# Reading the interface between a minibinder and SdhE

The target was the FAD assembly factor SdhE from Candidatus Pelagibacterales: MTNKEILKKQIIYRATHRGTKEMDILLGNFVKKYIEKFNDNELQDLEKLLFIEDEIIYNWYFKKNLSNEISNTKVSIMLKNFML

The starting design was a 93-residue minibinder: QETFAEFLSRYIPKRKRSELARYVDQLYRRLRKSFSDAKIFAGMRELFREFREALRRSGELDMRSLRRLVRKAFPDADEIQTVAFVIFLSKLQ

In silico complex, binder last:
Amino acid sequence: MTNKEILKKQIIYRATHRGTKEMDILLGNFVKKYIEKFNDNELQDLEKLLFIEDEIIYNWYFKKNLSNEISNTKVSIMLKNFML
Amino acid sequence: QETFAEFLSRYIPKRKRSELARYVDQLYRRLRKSFSDAKIFAGMRELFREFREALRRSGELDMRSLRRLVRKAFPDADEIQTVAFVIFLSKLQ
């Protein structure tokens, strides 16, 4: 198994083990749809995004709050606009 | 009687219609996998009535409260359908 394949498995696990059904389903389905389409830099951006606390992601995604803690990357913009 | 588009126009503010239109179309397609149009219209009518009353009373509804409303109106919805509804209501409020 390559280092990239290991990283993808770690990302999938982290996206699906958040502690609420809503975040598990949102982030898990986003990752499932796009993870094979991301380059190395995008995978690193995705990993950083998934280290952010669920409360911060929730307020940013669901309530349209701006967040100083969520960088404006291609990946985060894709998540912001992701339709489950 | 009423088309799905006409029905939704009563519940989505004009300024949010372009943002939410494709999301609502995707939600509808997911619901049609499990429910008839009659069930969808009836359930959504009940859901929006309860949502507006709860929102009026509380000002803002958290994710668990929105889930409860969705589960009441669509008790047989699967998890993806339920979460898609919760997301839609959260963006609408």

The site included the target's helical residues K21, E22, I25, Y58, Y61, F62 and K63, along with M83 and L84 at the end of its chain. The binder approached it mainly with helices 2, 4 and 5. Every structure and effect described here came from computation, and none was measured.

Mutations always refer to the binder. Each variant was compared with the parent sequence, meaning the best design up to that point.

## 1. E19->R and E79->R

For E19->R with E79->R, the predicted result was a large loss of binding. Binder E19 and E79 had formed salt bridges with target K64 and K21, respectively. The variant could not be placed reliably, but facing both lysines with positive charges plausibly turned attraction into repulsion.

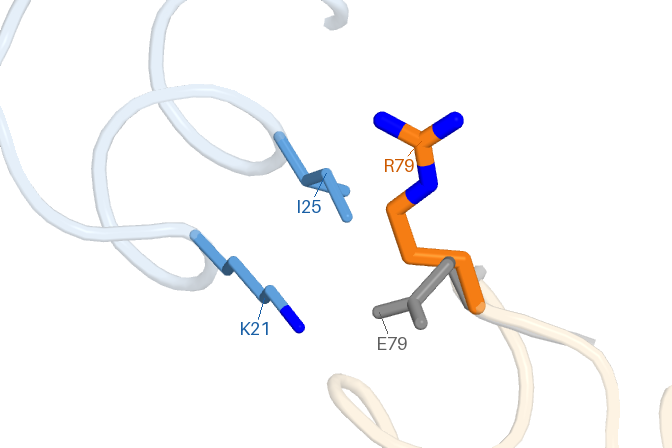
E79->R near target K21 and I25, with the old side chain in gray, the new one in orange and target residues in blue, as in all close-ups. Throughout, dashed lines are the polar contacts of just the one model drawn; the text follows the consensus of the predictions, so the two can differ.

## 2. D62->P and R67->L

After D62->P and R67->L, the binder showed a loss in predicted affinity. Loop residue D62 had no stable target contact, while R67 in helix 4 had paired with target E22. No dependable complex emerged. Leucine could not keep that salt bridge, though proline may also have strained the loop.

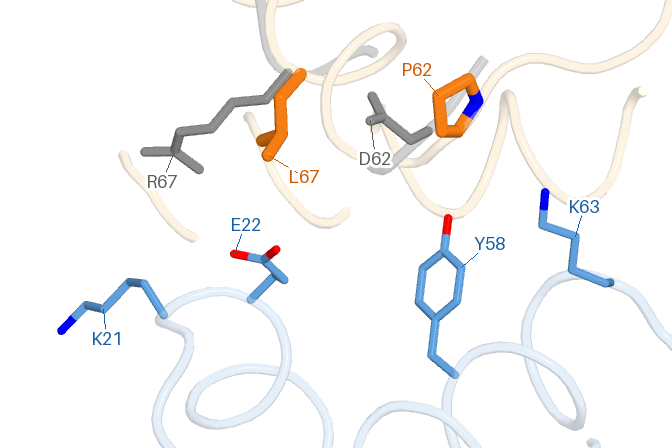
R67->L and D62->P with target K21, E22, Y58 and K63.

## 3. R30->Q and I80->V

The R30->Q, I80->V mutant looked like an improvement in predicted binding. Glutamine in helix 2 preserved the hydrogen bond to the backbone of target L84. In helix 5, I80 had only grazed target I25 and N29, whereas valine rested against L84, which binder I87 no longer touched. The shorter side chains may have suited the target's chain end, and both entered the parent sequence.

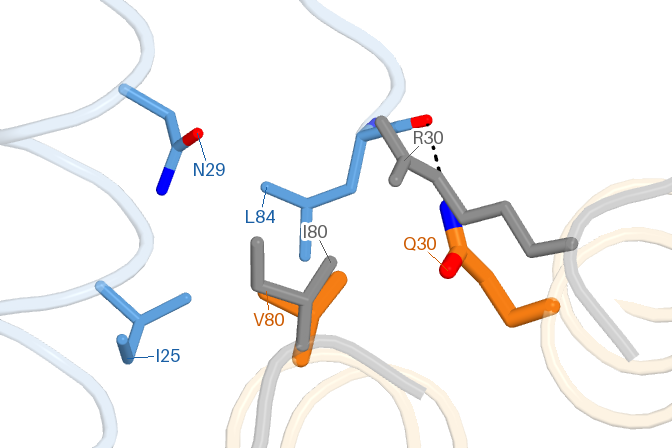
I80->V and R30->Q with target I25, N29 and L84.

## 4. E60->L and V83->A

With E60->L and V83->A, modelled engagement of the target waned. Leucine gave up the loop's salt bridge to target K63. Binder V83 had touched target E22, I25 and L84, but alanine reached only I25. Either loss could have mattered.

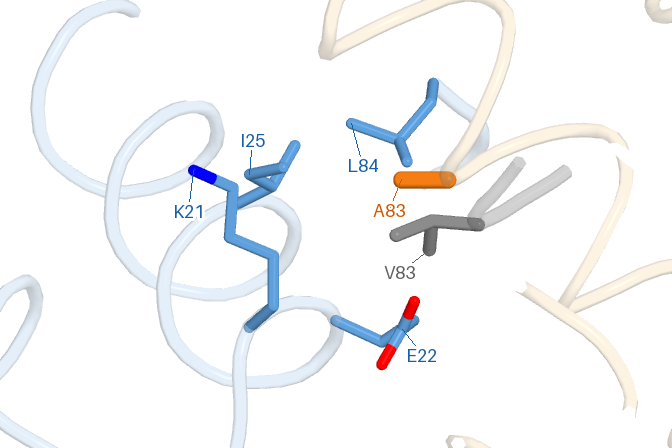
V83->A with target K21, E22, I25 and L84.

## 5. E79->R and I87->V

Modeling suggested that, upon E79->R and I87->V, the binder lost much of its affinity. E79 had lain against target K21 and I25, and I87 against target Y61 and F62. The new arrangement was uncertain. Arginine at 79 had now featured in two large losses, consistent with repulsion by target K21, although it was never tested alone.

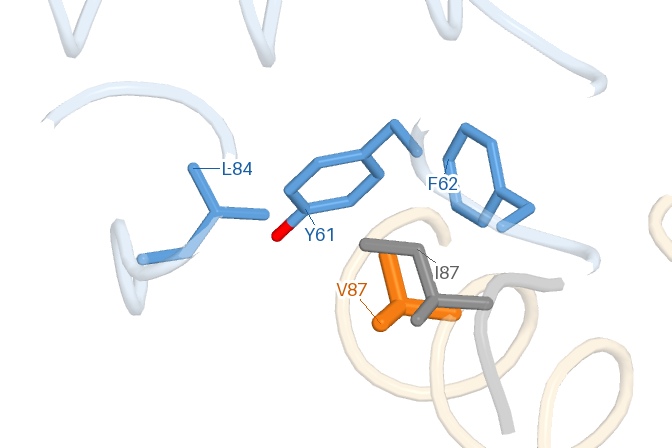
I87->V with target Y61, F62 and L84.

## 6. Y23->R and R29->K

When Y23->R and R29->K were introduced, the predicted complex was tighter. Arginine at 23 in helix 2 kept the tyrosine's contact with target M83 and added a hydrogen bond to target Y61, as its long stem and polar tip allow. That may have outweighed the hydrogen bond to the target L84 backbone lost at position 29. Both mutations were kept.

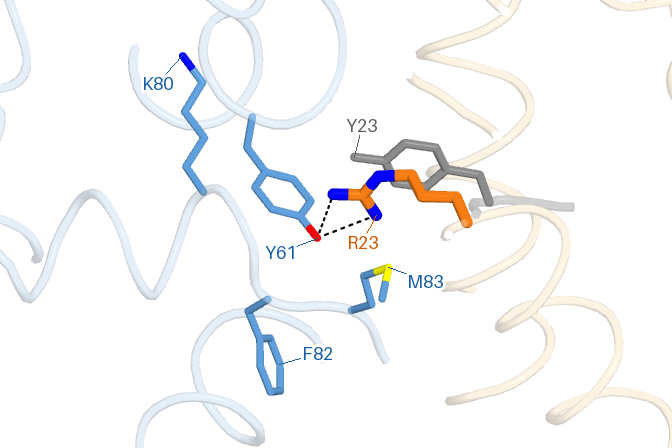
Y23->R with target Y61, K80, F82 and M83.

## 7. Y28->Q and E79->D

For Y28->Q with E79->D, the predicted result was a gain in binding. Position 28 made no lasting target contact in either form. E79 had by now only skimmed target K21 and I25; the shorter aspartate touched both and formed a salt bridge with K21. Binder E19 also regained its pairing with target K64. These charge pairs offered a likely explanation, and the variant became the parent sequence.

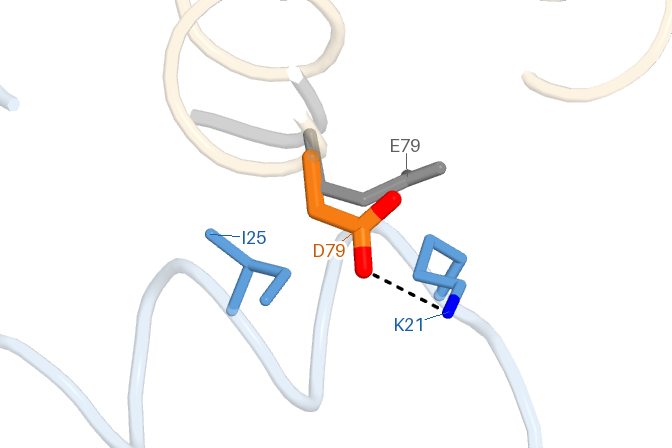
E79->D with target K21 and I25.

## 8. T3->S and I87->T

After T3->S and I87->T, predicted affinity fell. Position 3 stayed clear of the target. Isoleucine at 87 had touched target Y61 and F62, but the smaller, more polar threonine kept only F62, and binder S90 slipped off that ring. Thinner aromatic coverage was a plausible cost in this setting.

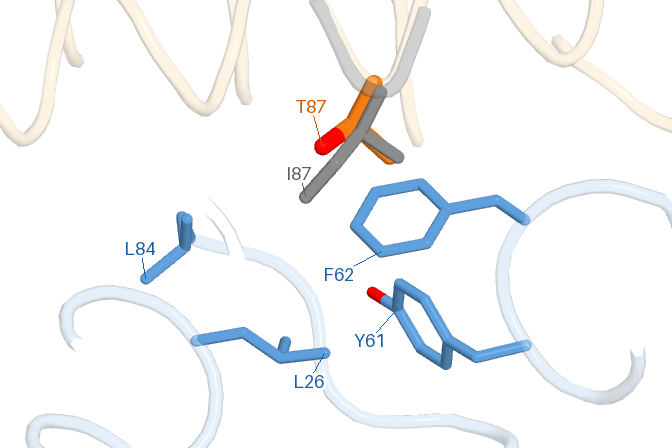
I87->T with target L26, Y61, F62 and L84.

## 9. Q26->A and M63->F

The Q26->A, M63->F mutant looked like a step backward in predicted binding. Alanine in helix 2 still touched target M83 but lost glutamine's contact with target L84, including the backbone hydrogen bond. Phenylalanine in helix 4 met the same target residues as methionine: E22, Y58 and F62. The missing hydrogen bond was the more visible cost, though the ring's fit may also have contributed.

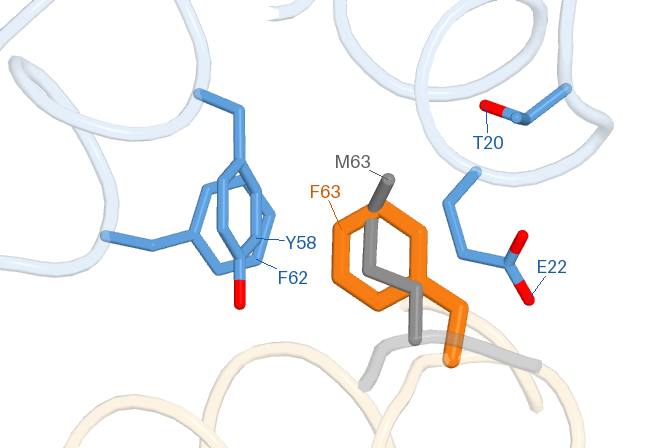
M63->F with target T20, E22, Y58 and F62.

## 10. L8->M and F85->M

With L8->M and F85->M, modelled engagement of the target intensified. Neither position, in helices 1 and 5, held a target contact before or after. Binder R23 gained a hydrogen bond to the backbone of target F82, but the contacts did not reveal how the methionines helped. Both were carried forward.

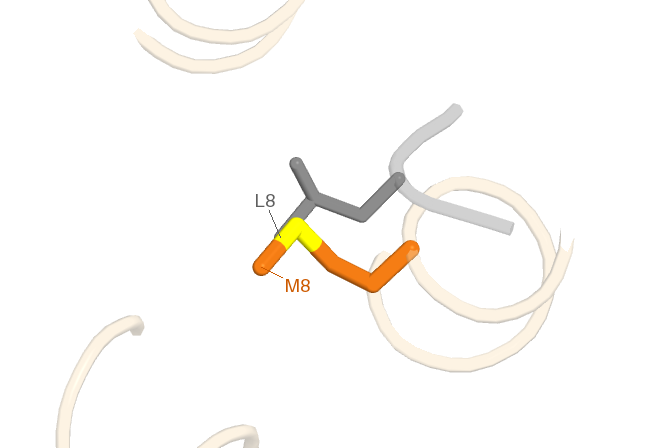
L8->M, with no target residue near enough to be drawn.

## 11. M63->F and I87->T

Modeling suggested that, upon M63->F and I87->T, the binder lost affinity. Phenylalanine again reached no new partners beyond target E22, Y58 and F62. Threonine kept target Y61 and F62 but let go of L84. The pair apparently surrendered nonpolar contact without compensation.

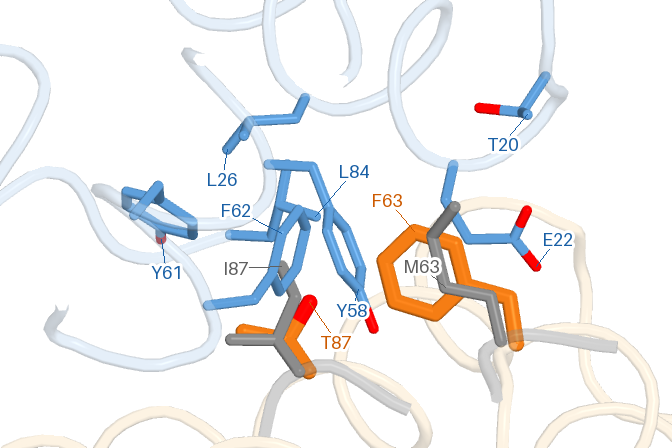
M63->F and I87->T with target T20, E22, L26, Y58, Y61, F62 and L84.

## 12. M63->F, V83->A, I87->T and S90->A

When M63->F, V83->A, I87->T and S90->A were introduced, the predicted complex was tighter. F63 now reached target T20 and M23 as well as E22, Y58 and F62. The helix 5 side chains touched less: A83 kept only target I25, T87 only F62, and A90 lay against F62 without serine's backbone hydrogen bond. Elsewhere, binder A84 met target L84, V86 met target E22, and R23 bonded to the target K80 backbone.

Only the two alanines distinguished this from variant 11, so together they reversed its outcome. Trimming helix 5 perhaps let the binder settle closer and seat the ring more deeply. All four mutations joined the parent sequence.

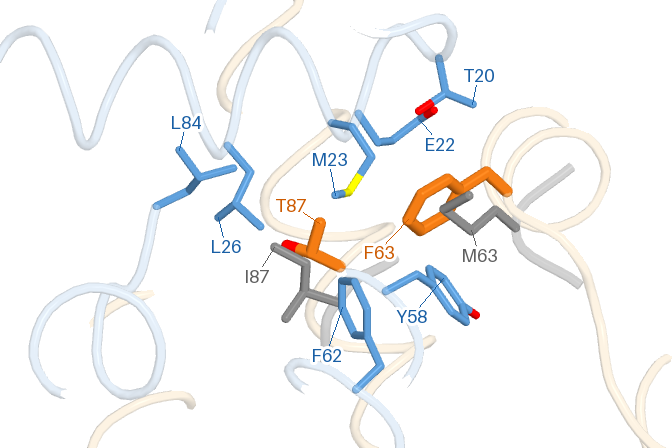
M63->F and I87->T with target T20, E22, M23, L26, Y58, F62 and L84.

## 13. E60->L, F63->M, V80->A and V86->N

For E60->L, F63->M, V80->A and V86->N, the predicted result was a large loss of binding, and the placement was unreliable. The mutations removed the acid paired with target K63, the ring beside target Y58 and F62, and the valine against target E22. V80 had been peripheral. No single cause could be assigned.

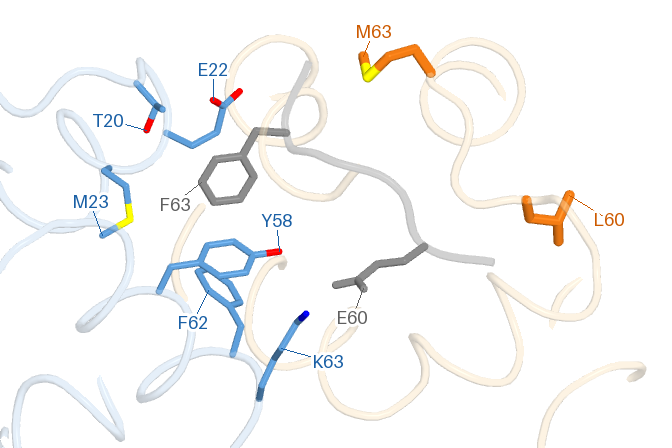
F63->M and E60->L, laid onto the earlier design's pose, with target T20, E22, M23, Y58, F62 and K63.

## 14. R67->V and T87->Y

After R67->V and T87->Y, predicted affinity dropped sharply, leaving no trustworthy binding geometry. Valine could not replace arginine's salt bridge to target E22. Tyrosine may also have been too bulky for the space threonine had occupied beside target F62.

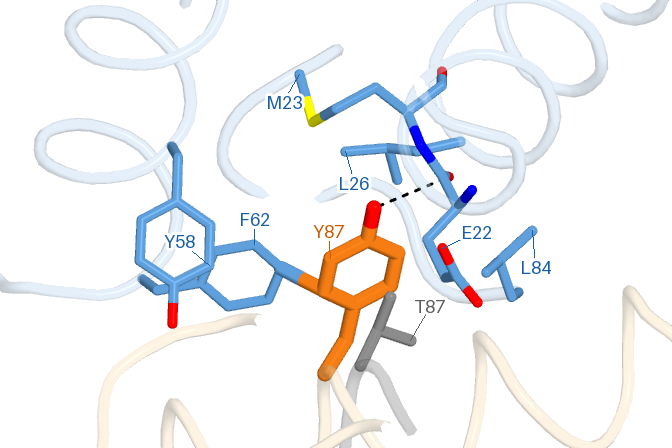
T87->Y with target E22, M23, L26, Y58, F62 and L84.

## 15. F63->I and V80->I

The F63->I, V80->I mutant looked like a long step backward in predicted binding. Isoleucine at 63 kept target E22 and Y58 but lost T20, M23 and F62, while position 80 remained at the fringe. A short, branched side chain probably could not fill the space the flat ring had spanned.

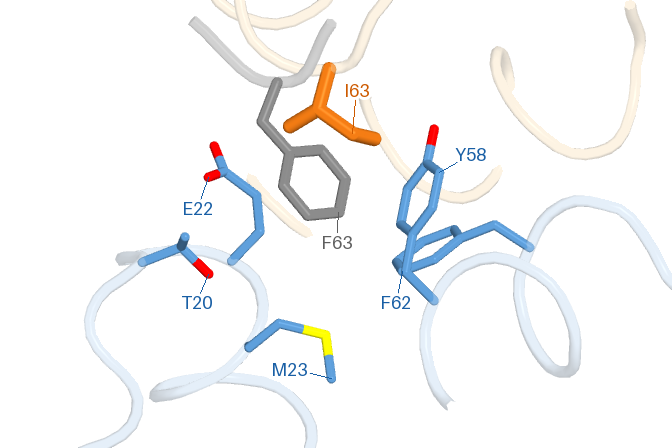
F63->I with target T20, E22, M23, Y58 and F62.

## 16. R67->A, V80->E, V86->A and K91->I

With R67->A, V80->E, V86->A and K91->I, modelled engagement waned steeply. R67 and V86 had both contacted target E22, and V80 had sat near target I25 and N29. K91 had lain along target Y61 and F62, bonding to the Y61 backbone. The new complex was too uncertain to interpret, but alanine and isoleucine could not supply the polar interactions of arginine and lysine.

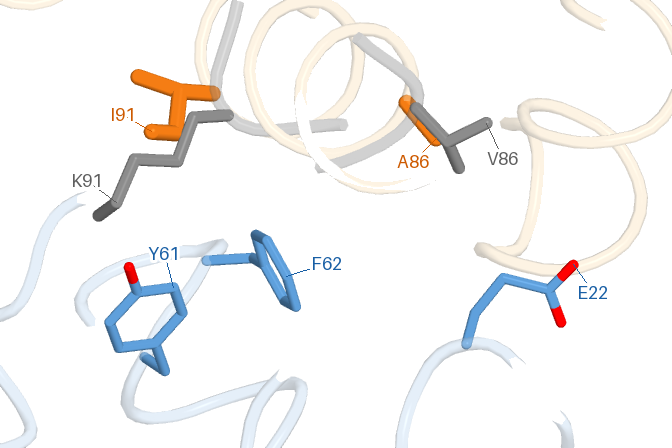
K91->I and V86->A with target E22, Y61 and F62.

## 17. E60->D, D79->L, A83->K and K91->M

Modeling suggested that, upon E60->D, D79->L, A83->K and K91->M, the binder lost much of its affinity. No reliable placement was found. Leucine removed the acid facing target K21, methionine could not donate lysine's hydrogen bond to target Y61, and E60->D shortened the partner of target K63. Lysine at 83 may also have crowded target I25.

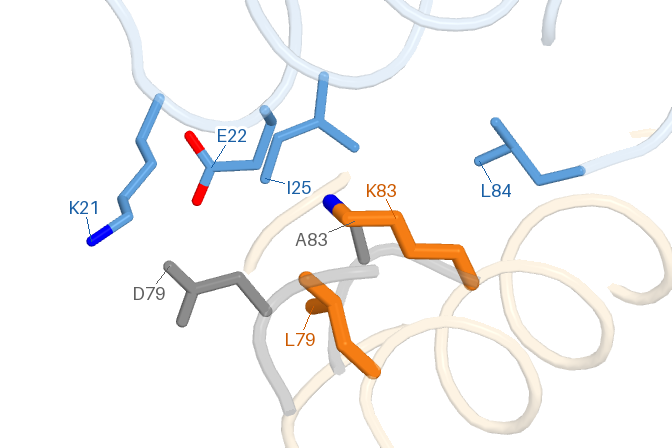
A83->K and D79->L with target K21, E22, I25 and L84.

## 18. V86->H and T87->M

When V86->H and T87->M were introduced, the predicted complex was much weaker. Histidine exchanged contact with target E22 for a hydrogen bond to target Y58, and methionine reached beyond target F62 to L26, Y61 and L84. However, binder F63 lost target M23 and F62, and binder A84 lost target L84. The added bulk apparently gained local contacts while unseating the ring.

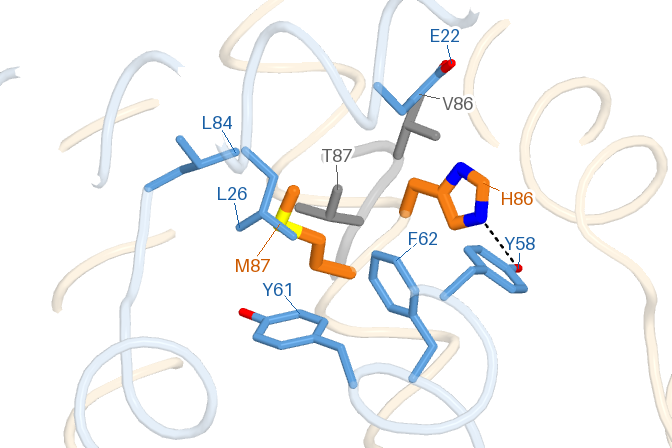
T87->M and V86->H with target E22, L26, Y58, Y61, F62 and L84.

## What the predictions favored

The best design was variant 12, with a confidently modelled interface and much better predicted binding than the start: QETFAEFMSRYIPKRKRSELARRVDQLQKQLRKSFSDAKIFAGMRELFREFREALRRSGELDFRSLRRLVRKAFPDADDVQTAAMVTFLAKLQ

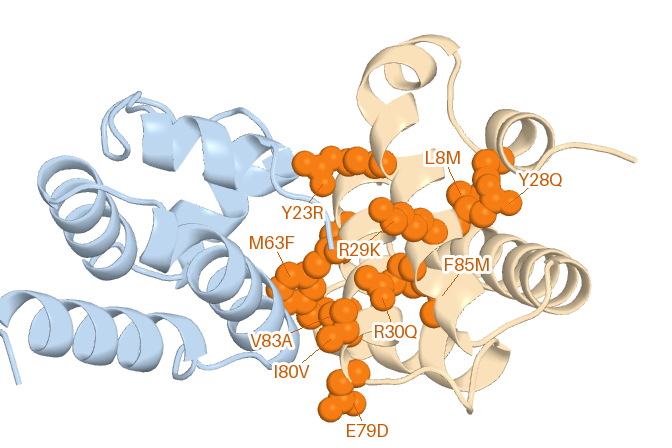
The final complex, with the target in pale blue, the binder in pale orange and side chains that differ from the start as orange spheres.

The predictions favored phenylalanine at binder position 63, among target T20, E22, M23, Y58 and F62, provided helix 5 presented small side chains: A83, T87 and A90. The ring brought no gain in variants lacking that combination.

Around this core, they favored complementary charges, with binder D79 facing target K21, R67 facing target E22 and E60 facing target K63. Hydrogen bond donors suited the remaining edge: binder R23 for target Y61 and the K80 and F82 backbone, Q26 and Q30 for the target L84 backbone, and K91 for the target Y61 backbone.

Because mutations always came in groups, these preferences remained inferences. The predictions argued for avoiding arginine at 79, uncharged replacements at 60 or 67, loss of the donor at 26 or 91, and, with F63 seated, replacement of the ring or added bulk at 83, 86 and 87.